# Designing a minibinder against a GIY-YIG domain-containing protein

The target was a GIY-YIG domain-containing protein.

Target sequence: MNWVVYMLKCNDSSIYTGISNNLNRRLVTHVNGNGSKYVRARLPFKLIYTEERLSRSKAIKREIEIKKLDKKNKELLVKSYNKKRSHNEYF

Starting minibinder: MTAEELIKEVDKVLKEIKELKEKHGIKDKNLERAYKYLKSEYEDFKKEYYEEGGPSKGSEEDKNDLKMWLNMLKELKEMVKEKISQ

Predicted complex (target, then binder):
Amino acid sequence: MNWVVYMLKCNDSSIYTGISNNLNRRLVTHVNGNGSKYVRARLPFKLIYTEERLSRSKAIKREIEIKKLDKKNKELLVKSYNKKRSHNEYF
Amino acid sequence: MTAEELIKEVDKVLKEIKELKEKHGIKDKNLERAYKYLKSEYEDFKKEYYEEGGPSKGSEEDKNDLKMWLNMLKELKEMVKEKISQ
């Protein structure tokens, strides 16, 4: 079972980092009133980053690493992630 | 998938959720809150999308937003089905 480390861009432009083994259900939980108080207070959000990990413990370690990054470096991760998602061109 | 194909899929899943809820009388507050929220946010996006002349032609941000709504709504549909089975 794969775990996902994810980042949400909240309505105040802050970045929330979390982990889940069922990302889509976790996102529904964030909007149904049972999710993070931080996210609930800052709806709507956009999903801006995902990263798979093979275990919960590896996802936790990565989450800790990402949370230690300042906002600039989190945004560099997102920028690299977006480039990778849209890239496959031969130019 | 194109943004318009994604829009068709989101519309379809929203309709399916509505039909399941009505047929089975689902009144769970959390499911209803999620449904209303997602429907409202998606409908606002869709209105703006068409007012701007349809897809921004290869806008990856639009496609990513639509994929997020589609996946969340598919999961909401499963959560409604689970409530029906209880």

All structures and binding effects described here were computed, not measured.

## The binder's second and third helices

The first mutant changed binder asparagine 64 to glutamine, aspartate 65 to glutamate and methionine 79 to leucine. It was predicted to diminish binding greatly relative to the template, meaning the best design so far. In the template, these third-helix residues respectively hydrogen-bonded to target Arg85, formed a salt bridge with target Lys46, and lay against target Arg25 and Val28. Although each change was conservative, the mutant could not be placed reliably on the target.

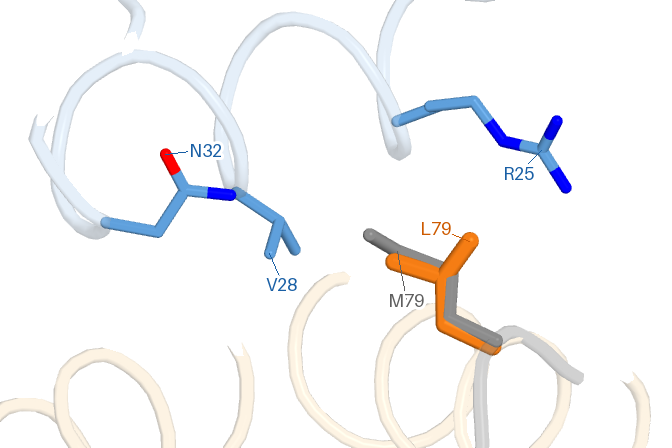
Binder methionine 79 to leucine, with the old side chain gray, the new one orange, and target Arg25, Val28 and Asn32 blue. Here and below, any dashes link polar atoms that lie close in one sampled model; a bond that most other predictions lack is treated as absent in the text.

Changing tyrosine 37 to phenylalanine and leucine 76 to glutamate also sharply diminished predicted binding, leaving no trustworthy complex. On the binder's second helix, Tyr37 had covered target Val31, Leu43 and Pro44, while Leu76 on the third grazed target Val28. Either losing the hydroxyl or putting a charge in a hydrophobic position could have been responsible.

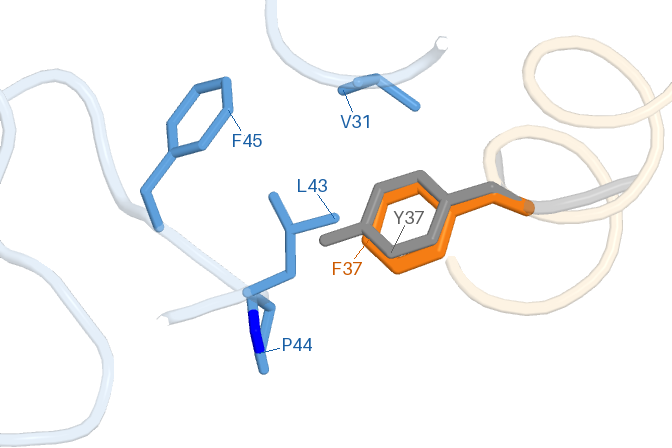
Binder tyrosine 37 to phenylalanine, beside target Val31, Leu43 and Pro44.

Glutamate 60 to alanine with methionine 68 to valine was predicted to leave binding about the same, so the template stayed. Neither residue at binder position 60 made a steady contact. Met68 had spanned target Phe45, Lys46 and Leu47, whereas the shorter valine kept only Leu47. Binder Asn64 gained packing against target Arg85, perhaps compensating.

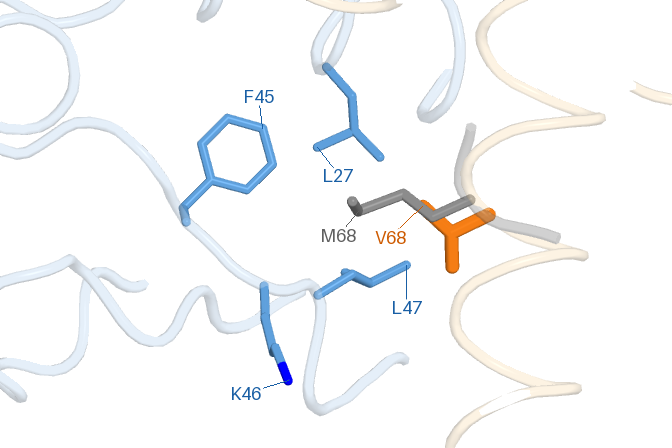
Binder methionine 68 to valine, facing target Phe45, Lys46 and Leu47.

The next mutant combined asparagine 30 to glutamate, alanine 34 to threonine and glutamate 41 to leucine, and predicted binding was greatly diminished. Binder Asn30 and Ala34 had rested against target Asn32, and binder Glu41 had brushed target Pro44. Larger side chains may have crowded Asn32, but the new arrangement was too uncertain to tell.

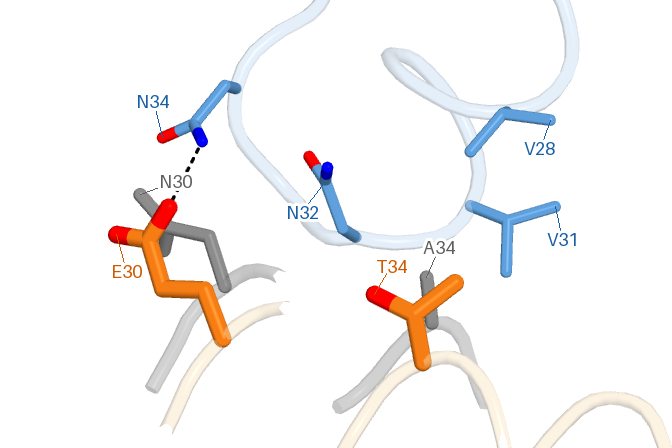
Binder alanine 34 to threonine and asparagine 30 to glutamate, near target Val31, Asn32 and Asn34.

With asparagine 64 to aspartate and glutamate 78 to lysine, predicted binding held steady, and neither change was kept. Binder Asp64 turned the hydrogen bond with target Arg85 into a salt bridge. However, where binder Glu78 had just reached target Arg25, lysine brought like charges together. The effects may have cancelled.

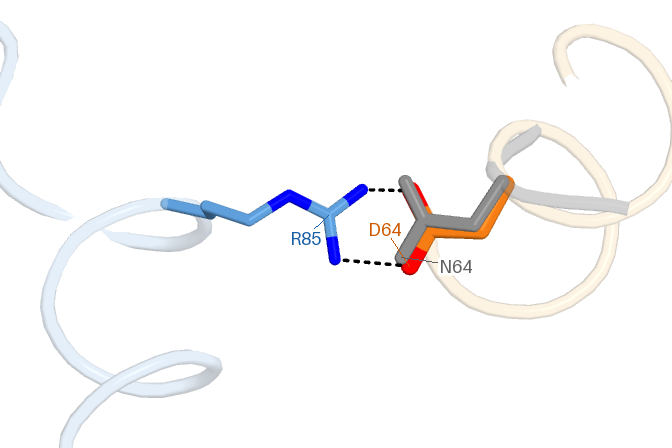
Binder asparagine 64 to aspartate, opposite target Arg85.

## The target's helix and neighbouring strand

Methionine 72 to alanine plus glutamate 75 to asparagine was predicted to diminish binding severely. Binder Met72 had sat on the hydrophobic Leu27, Val28 and Val31 of a target helix. Binder Glu75 had leaned on target Asn24 and Arg25, pairing with the arginine's charge. No dependable complex emerged, plausibly because hydrophobic bulk and a charge were removed together.

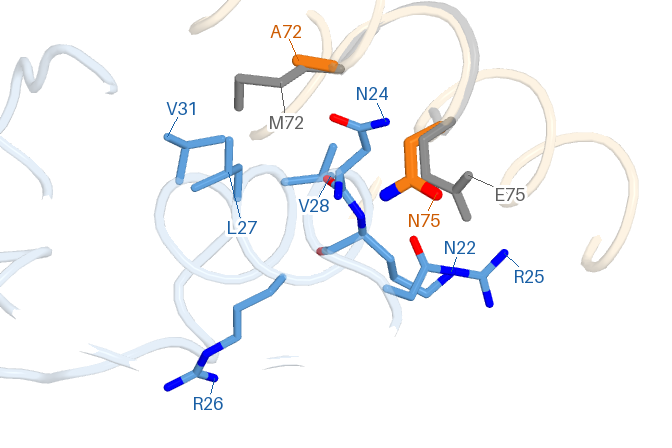
Binder methionine 72 to alanine and glutamate 75 to asparagine, overlaid on the template's pose near target Asn24, Arg25, Leu27, Val28 and Val31.

Changing glutamate 41 to methionine, glutamate 61 to tryptophan and methionine 79 to glutamate strongly diminished modelled binding and left the binder's placement unresolved. Glu41 had only skimmed target Pro44, but the other sites had more to lose. Tryptophan could not reproduce binder Glu61's salt bridge to Lys46 on the target strand, and glutamate was probably a poorer partner than methionine for target Val28.

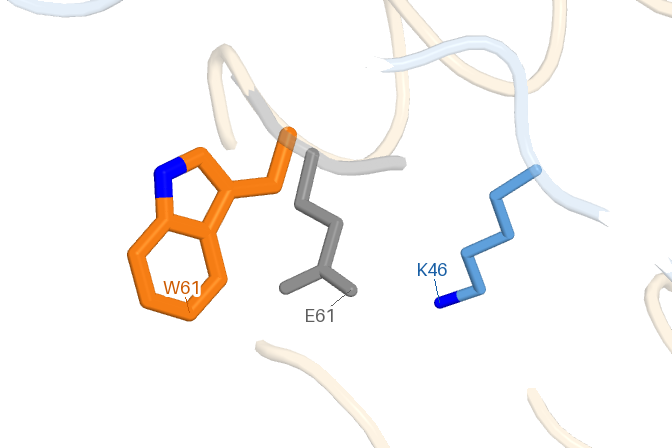
Binder glutamate 61 to tryptophan, overlaid on the template's pose beside target Lys46.

Tyrosine 37 to leucine, aspartate 65 to tyrosine and glutamate 75 to threonine were together predicted to diminish binding greatly. The binder gave up the aromatic ring over target Val31, Leu43 and Pro44, along with acids that had paired with target Lys46 and Arg25. No reliable structure showed what replaced those contacts.

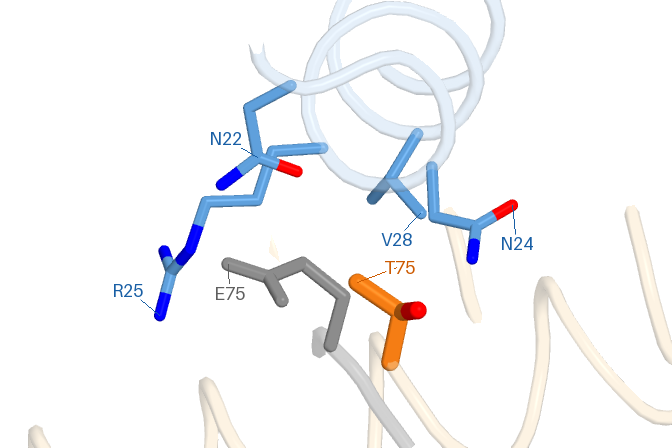
Binder glutamate 75 to threonine, near target Asn22, Asn24 and Arg25.

For tyrosine 37 to valine, leucine 38 to lysine and glutamate 75 to leucine, the prediction was again greatly diminished binding, with no settled orientation. Binder Tyr37 and Leu38 had both touched target Val31, so shrinking one and charging the other may have spoiled a hydrophobic patch. Leucine also lacked the charge with which Glu75 had engaged target Arg25.

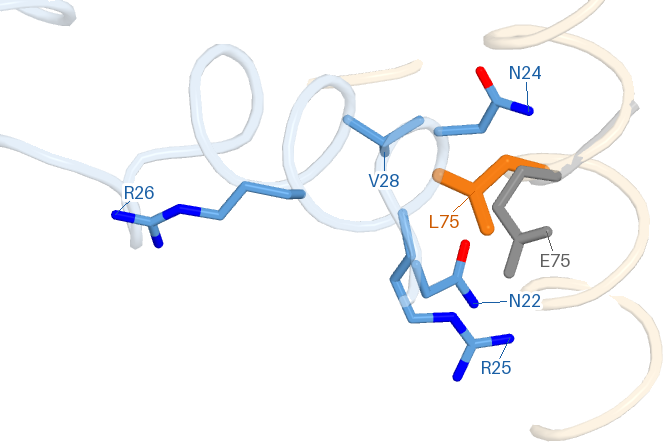
Binder glutamate 75 to leucine, superimposed on the template's pose by target Asn24, Arg25 and Val28.

Glutamate 60 to glycine with methionine 68 to leucine was predicted to diminish binding. Like valine, binder Leu68 kept target Leu47 but lost Phe45 and Lys46. This time the salt bridge from binder Glu61 to target Lys46 disappeared too, while Gly60 gained only a glancing contact with target Glu89. Glycine, a poor helix former, may have unsettled its neighbour.

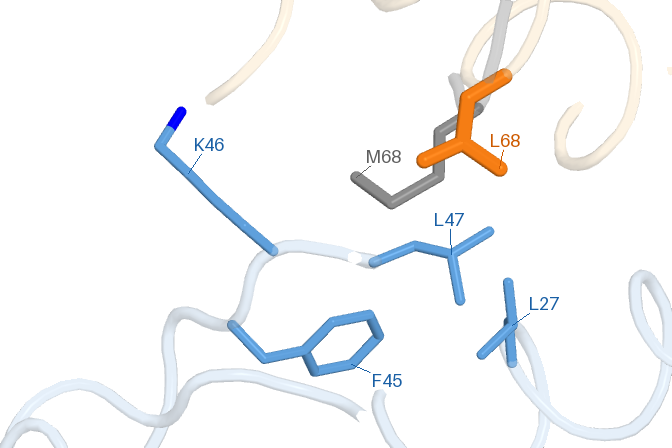
Binder methionine 68 to leucine, facing target Phe45, Lys46 and Leu47.

## The target's loops and the surfaces beside them

The single change of glutamate 41 to glutamine was predicted to boost binding, and this mutant became the template. Both side chains merely grazed target Pro44, so direct contacts did not explain the gain. Elsewhere, binder Arg33 traded its hydrogen bond to the backbone of target Asn32 for packing against target Gly33. A neutral amide may have been easier than a charge to accommodate beside proline.

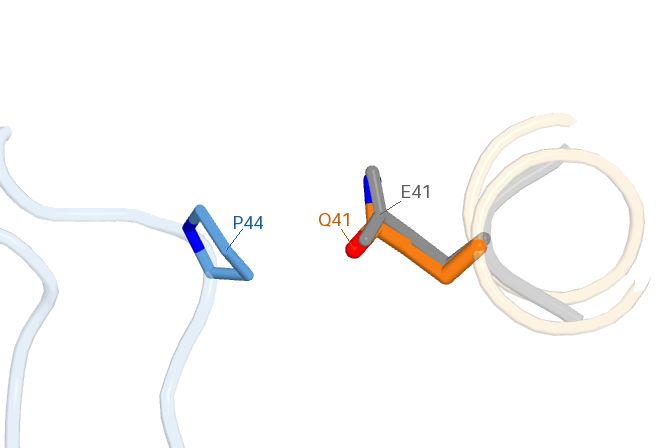
Binder glutamate 41 to glutamine, next to target Pro44.

On this template, methionine 72 to tyrosine with glutamate 75 to histidine sharply diminished computed binding and gave no credible bound structure. A rigid ring may have fitted target Leu27, Val28 and Val31 less well than flexible methionine, and histidine offered no negative charge to target Arg25.

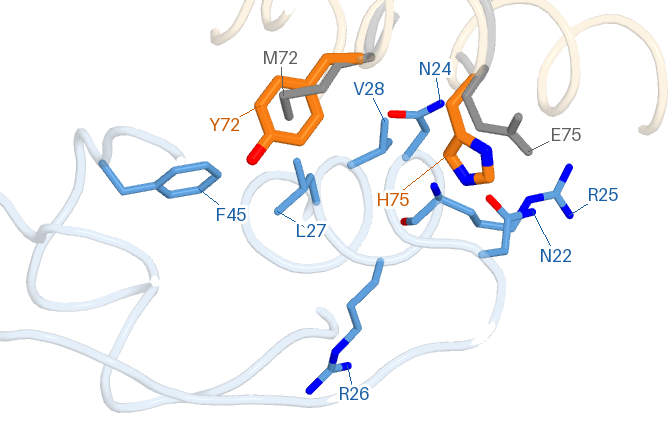
Binder methionine 72 to tyrosine and glutamate 75 to histidine, overlaid on the template's pose near target Asn24, Arg25, Leu27 and Val28.

A mutant carrying asparagine 30 to glutamine, alanine 34 to serine and methionine 68 to valine was predicted to diminish binding. In place of packing against target Asn32, binder Gln30 and Ser34 hydrogen-bonded to target Asn34 and Asn32, respectively. Binder Arg33 recovered its backbone hydrogen bond but left target Gly33, and Val68 again reached only target Leu47. Hydrogen bonds must compete with water, and these may not have repaid the lost packing.

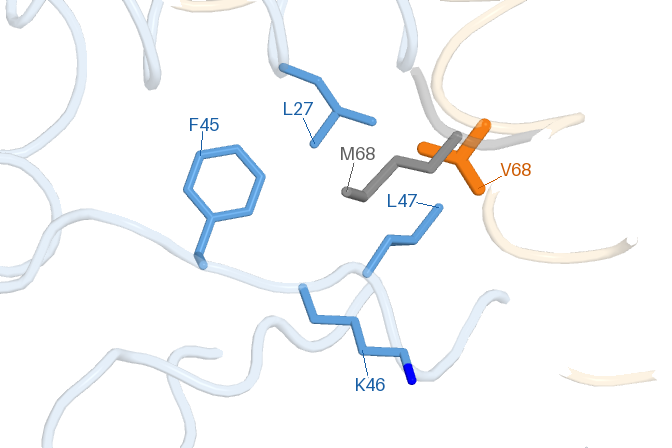
Binder methionine 68 to valine, with target Leu27, Phe45, Lys46 and Leu47.

Asparagine 30 to alanine and glutamate 60 to methionine together boosted predicted binding, and both entered the template. Binder Ala30 preserved the contact with target Asn32 using a smaller, helix-favoring side chain. Met60 lightly touched target Ser86 and Glu89, whereas glutamate had lacked a steady partner. Removing a negative charge near Glu89 may have helped, although neither change was tested alone.

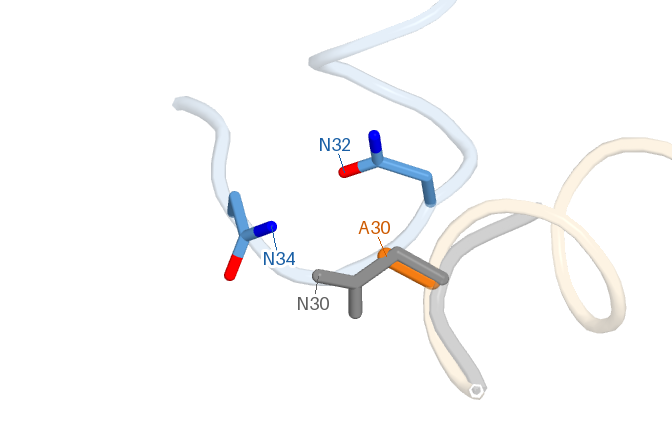
Binder asparagine 30 to alanine, beside target Asn32 and Asn34.

## Polar contacts around the hydrophobic centre

Arginine 33 to methionine, tyrosine 42 to threonine and asparagine 64 to aspartate were jointly predicted to boost binding, and all were carried forward. Binder Met33 kept target Asn32 but lost Gly33, and position 42 had no steady target contact before or after. Binder Asp64 replaced packing against target Arg85 with a salt bridge, and binder Met60 settled against target Asn82. The salt bridge, now unaccompanied by binder Lys78, was a plausible but unproven contributor.

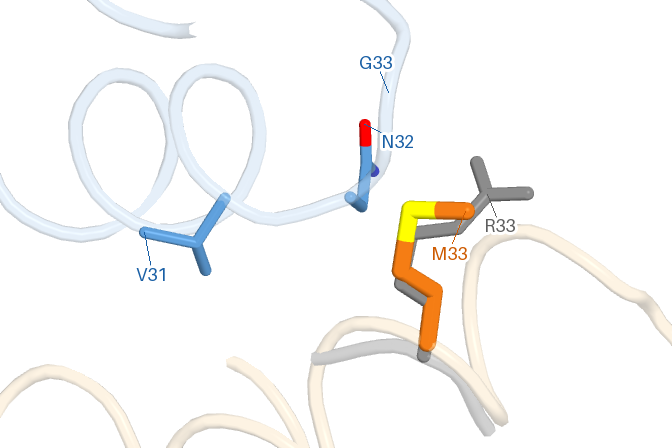
Binder arginine 33 to methionine, by target Val31, Asn32 and Gly33.

Glutamate 75 to serine made little difference to predicted binding and was not adopted. Serine still touched target Asn24 but lost the hydrogen bond to target Asn22 and both the packing and salt bridge with Arg25. Binder Asn71 gained packing against target Asn24. This tolerance suggested that losing Glu75 was not enough to explain the earlier large declines.

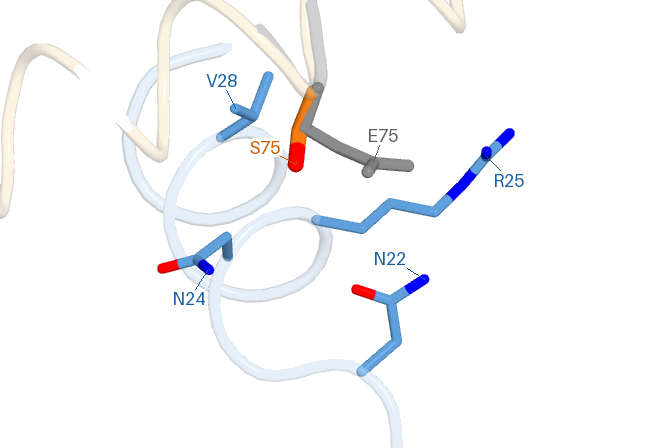
Binder glutamate 75 to serine, near target Asn22, Asn24 and Arg25.

Methionine 68 to glutamate with asparagine 71 to glutamine was predicted to diminish binding greatly, and the mutant's contacts could not be assigned. Binder Asn71 had scarcely reached target Asn24, whereas Met68 had lain across target Phe45, Lys46 and Leu47. Burying a carboxylate there may have been costly despite the nearby lysine.

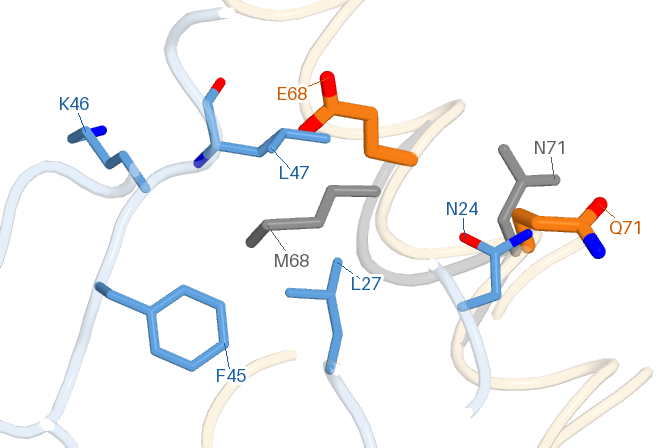
Binder methionine 68 to glutamate and asparagine 71 to glutamine, superimposed on the template's pose by target Asn24, Phe45, Lys46 and Leu47.

Changing glutamate 82 to tyrosine left predicted binding essentially unaltered, and the template was retained. The salt bridge to target Arg25 vanished, tyrosine found no steady partner, and binder Met79 also lost Arg25. New packing of binder Gln41, Met60 and Glu75 against target Pro44, Arg85 and Val28, respectively, may have made up the difference.

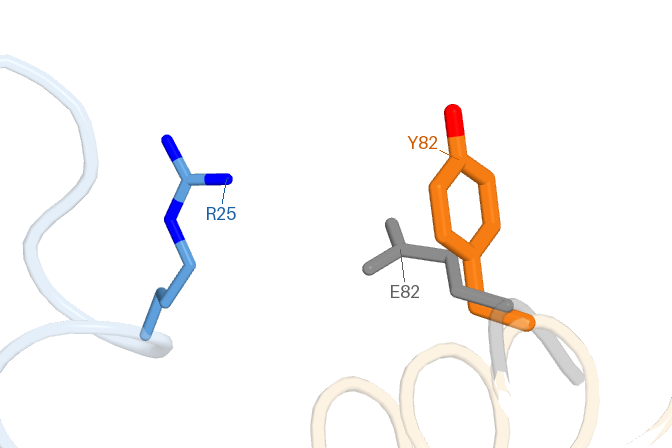
Binder glutamate 82 to tyrosine, with target Arg25.

Alanine 3 to isoleucine with methionine 33 to arginine was predicted to leave binding much as it was, so neither was kept. Position 3, in the binder's first helix, made no lasting target contact either way. Arg33 kept the packing against target Asn32 and added a hydrogen bond to its backbone and contact with target Gly33. Methionine therefore seemed inessential to the earlier gain.

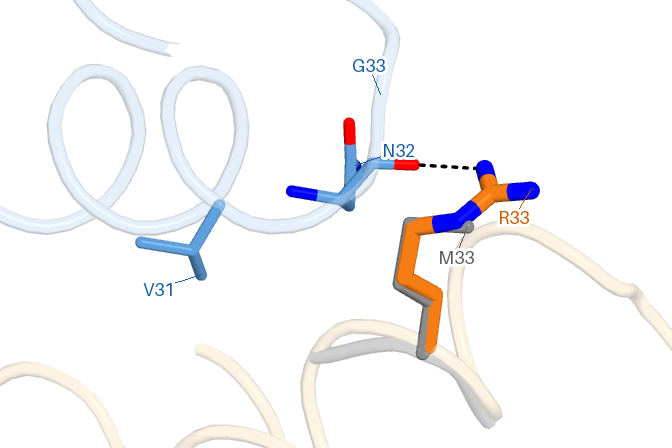
Binder methionine 33 to arginine, by target Val31, Asn32 and Gly33.

## The interface as a whole

The best design carried asparagine 30 to alanine, arginine 33 to methionine, glutamate 41 to glutamine, tyrosine 42 to threonine, glutamate 60 to methionine and asparagine 64 to aspartate. Together these were predicted to boost binding greatly over the start, with a confidently modelled interface.

Final minibinder: MTAEELIKEVDKVLKEIKELKEKHGIKDKALEMAYKYLKSQTEDFKKEYYEEGGPSKGSMEDKDDLKMWLNMLKELKEMVKEKISQ

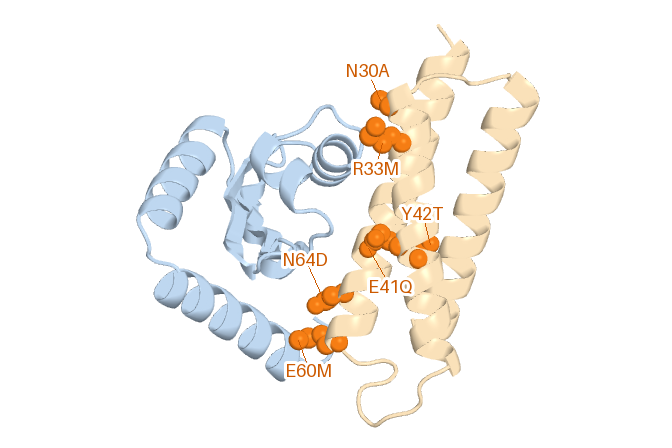
The final complex, with the target pale blue, the binder pale orange and side chains that differ from the start as orange spheres.

The predictions favored preserving the binder's hydrophobic centre: aromatic Tyr37 over target Val31, Leu43 and Pro44, long, flexible Met68 across target Phe45 to Leu47, and Met72 and Met79 along the target helix bearing Val28. Around it, they favored acids at binder positions 61 and 65 for target Lys46, and at 64 for target Arg85. They also favored small alanines at binder positions 30 and 34 beside target Asn32, neutral glutamine at 41 and methionine at 60. Binder position 33 accepted methionine or arginine, and either Glu75 or Glu82 could give up its salt bridge to target Arg25.

The predictions disfavored mutants that put charges at hydrophobic binder positions 38, 68, 76 or 79, replaced Tyr37 or Met72, or enlarged residues 30 and 34. Those changes all came in combinations, so the warnings applied more firmly to the patches than to any single residue.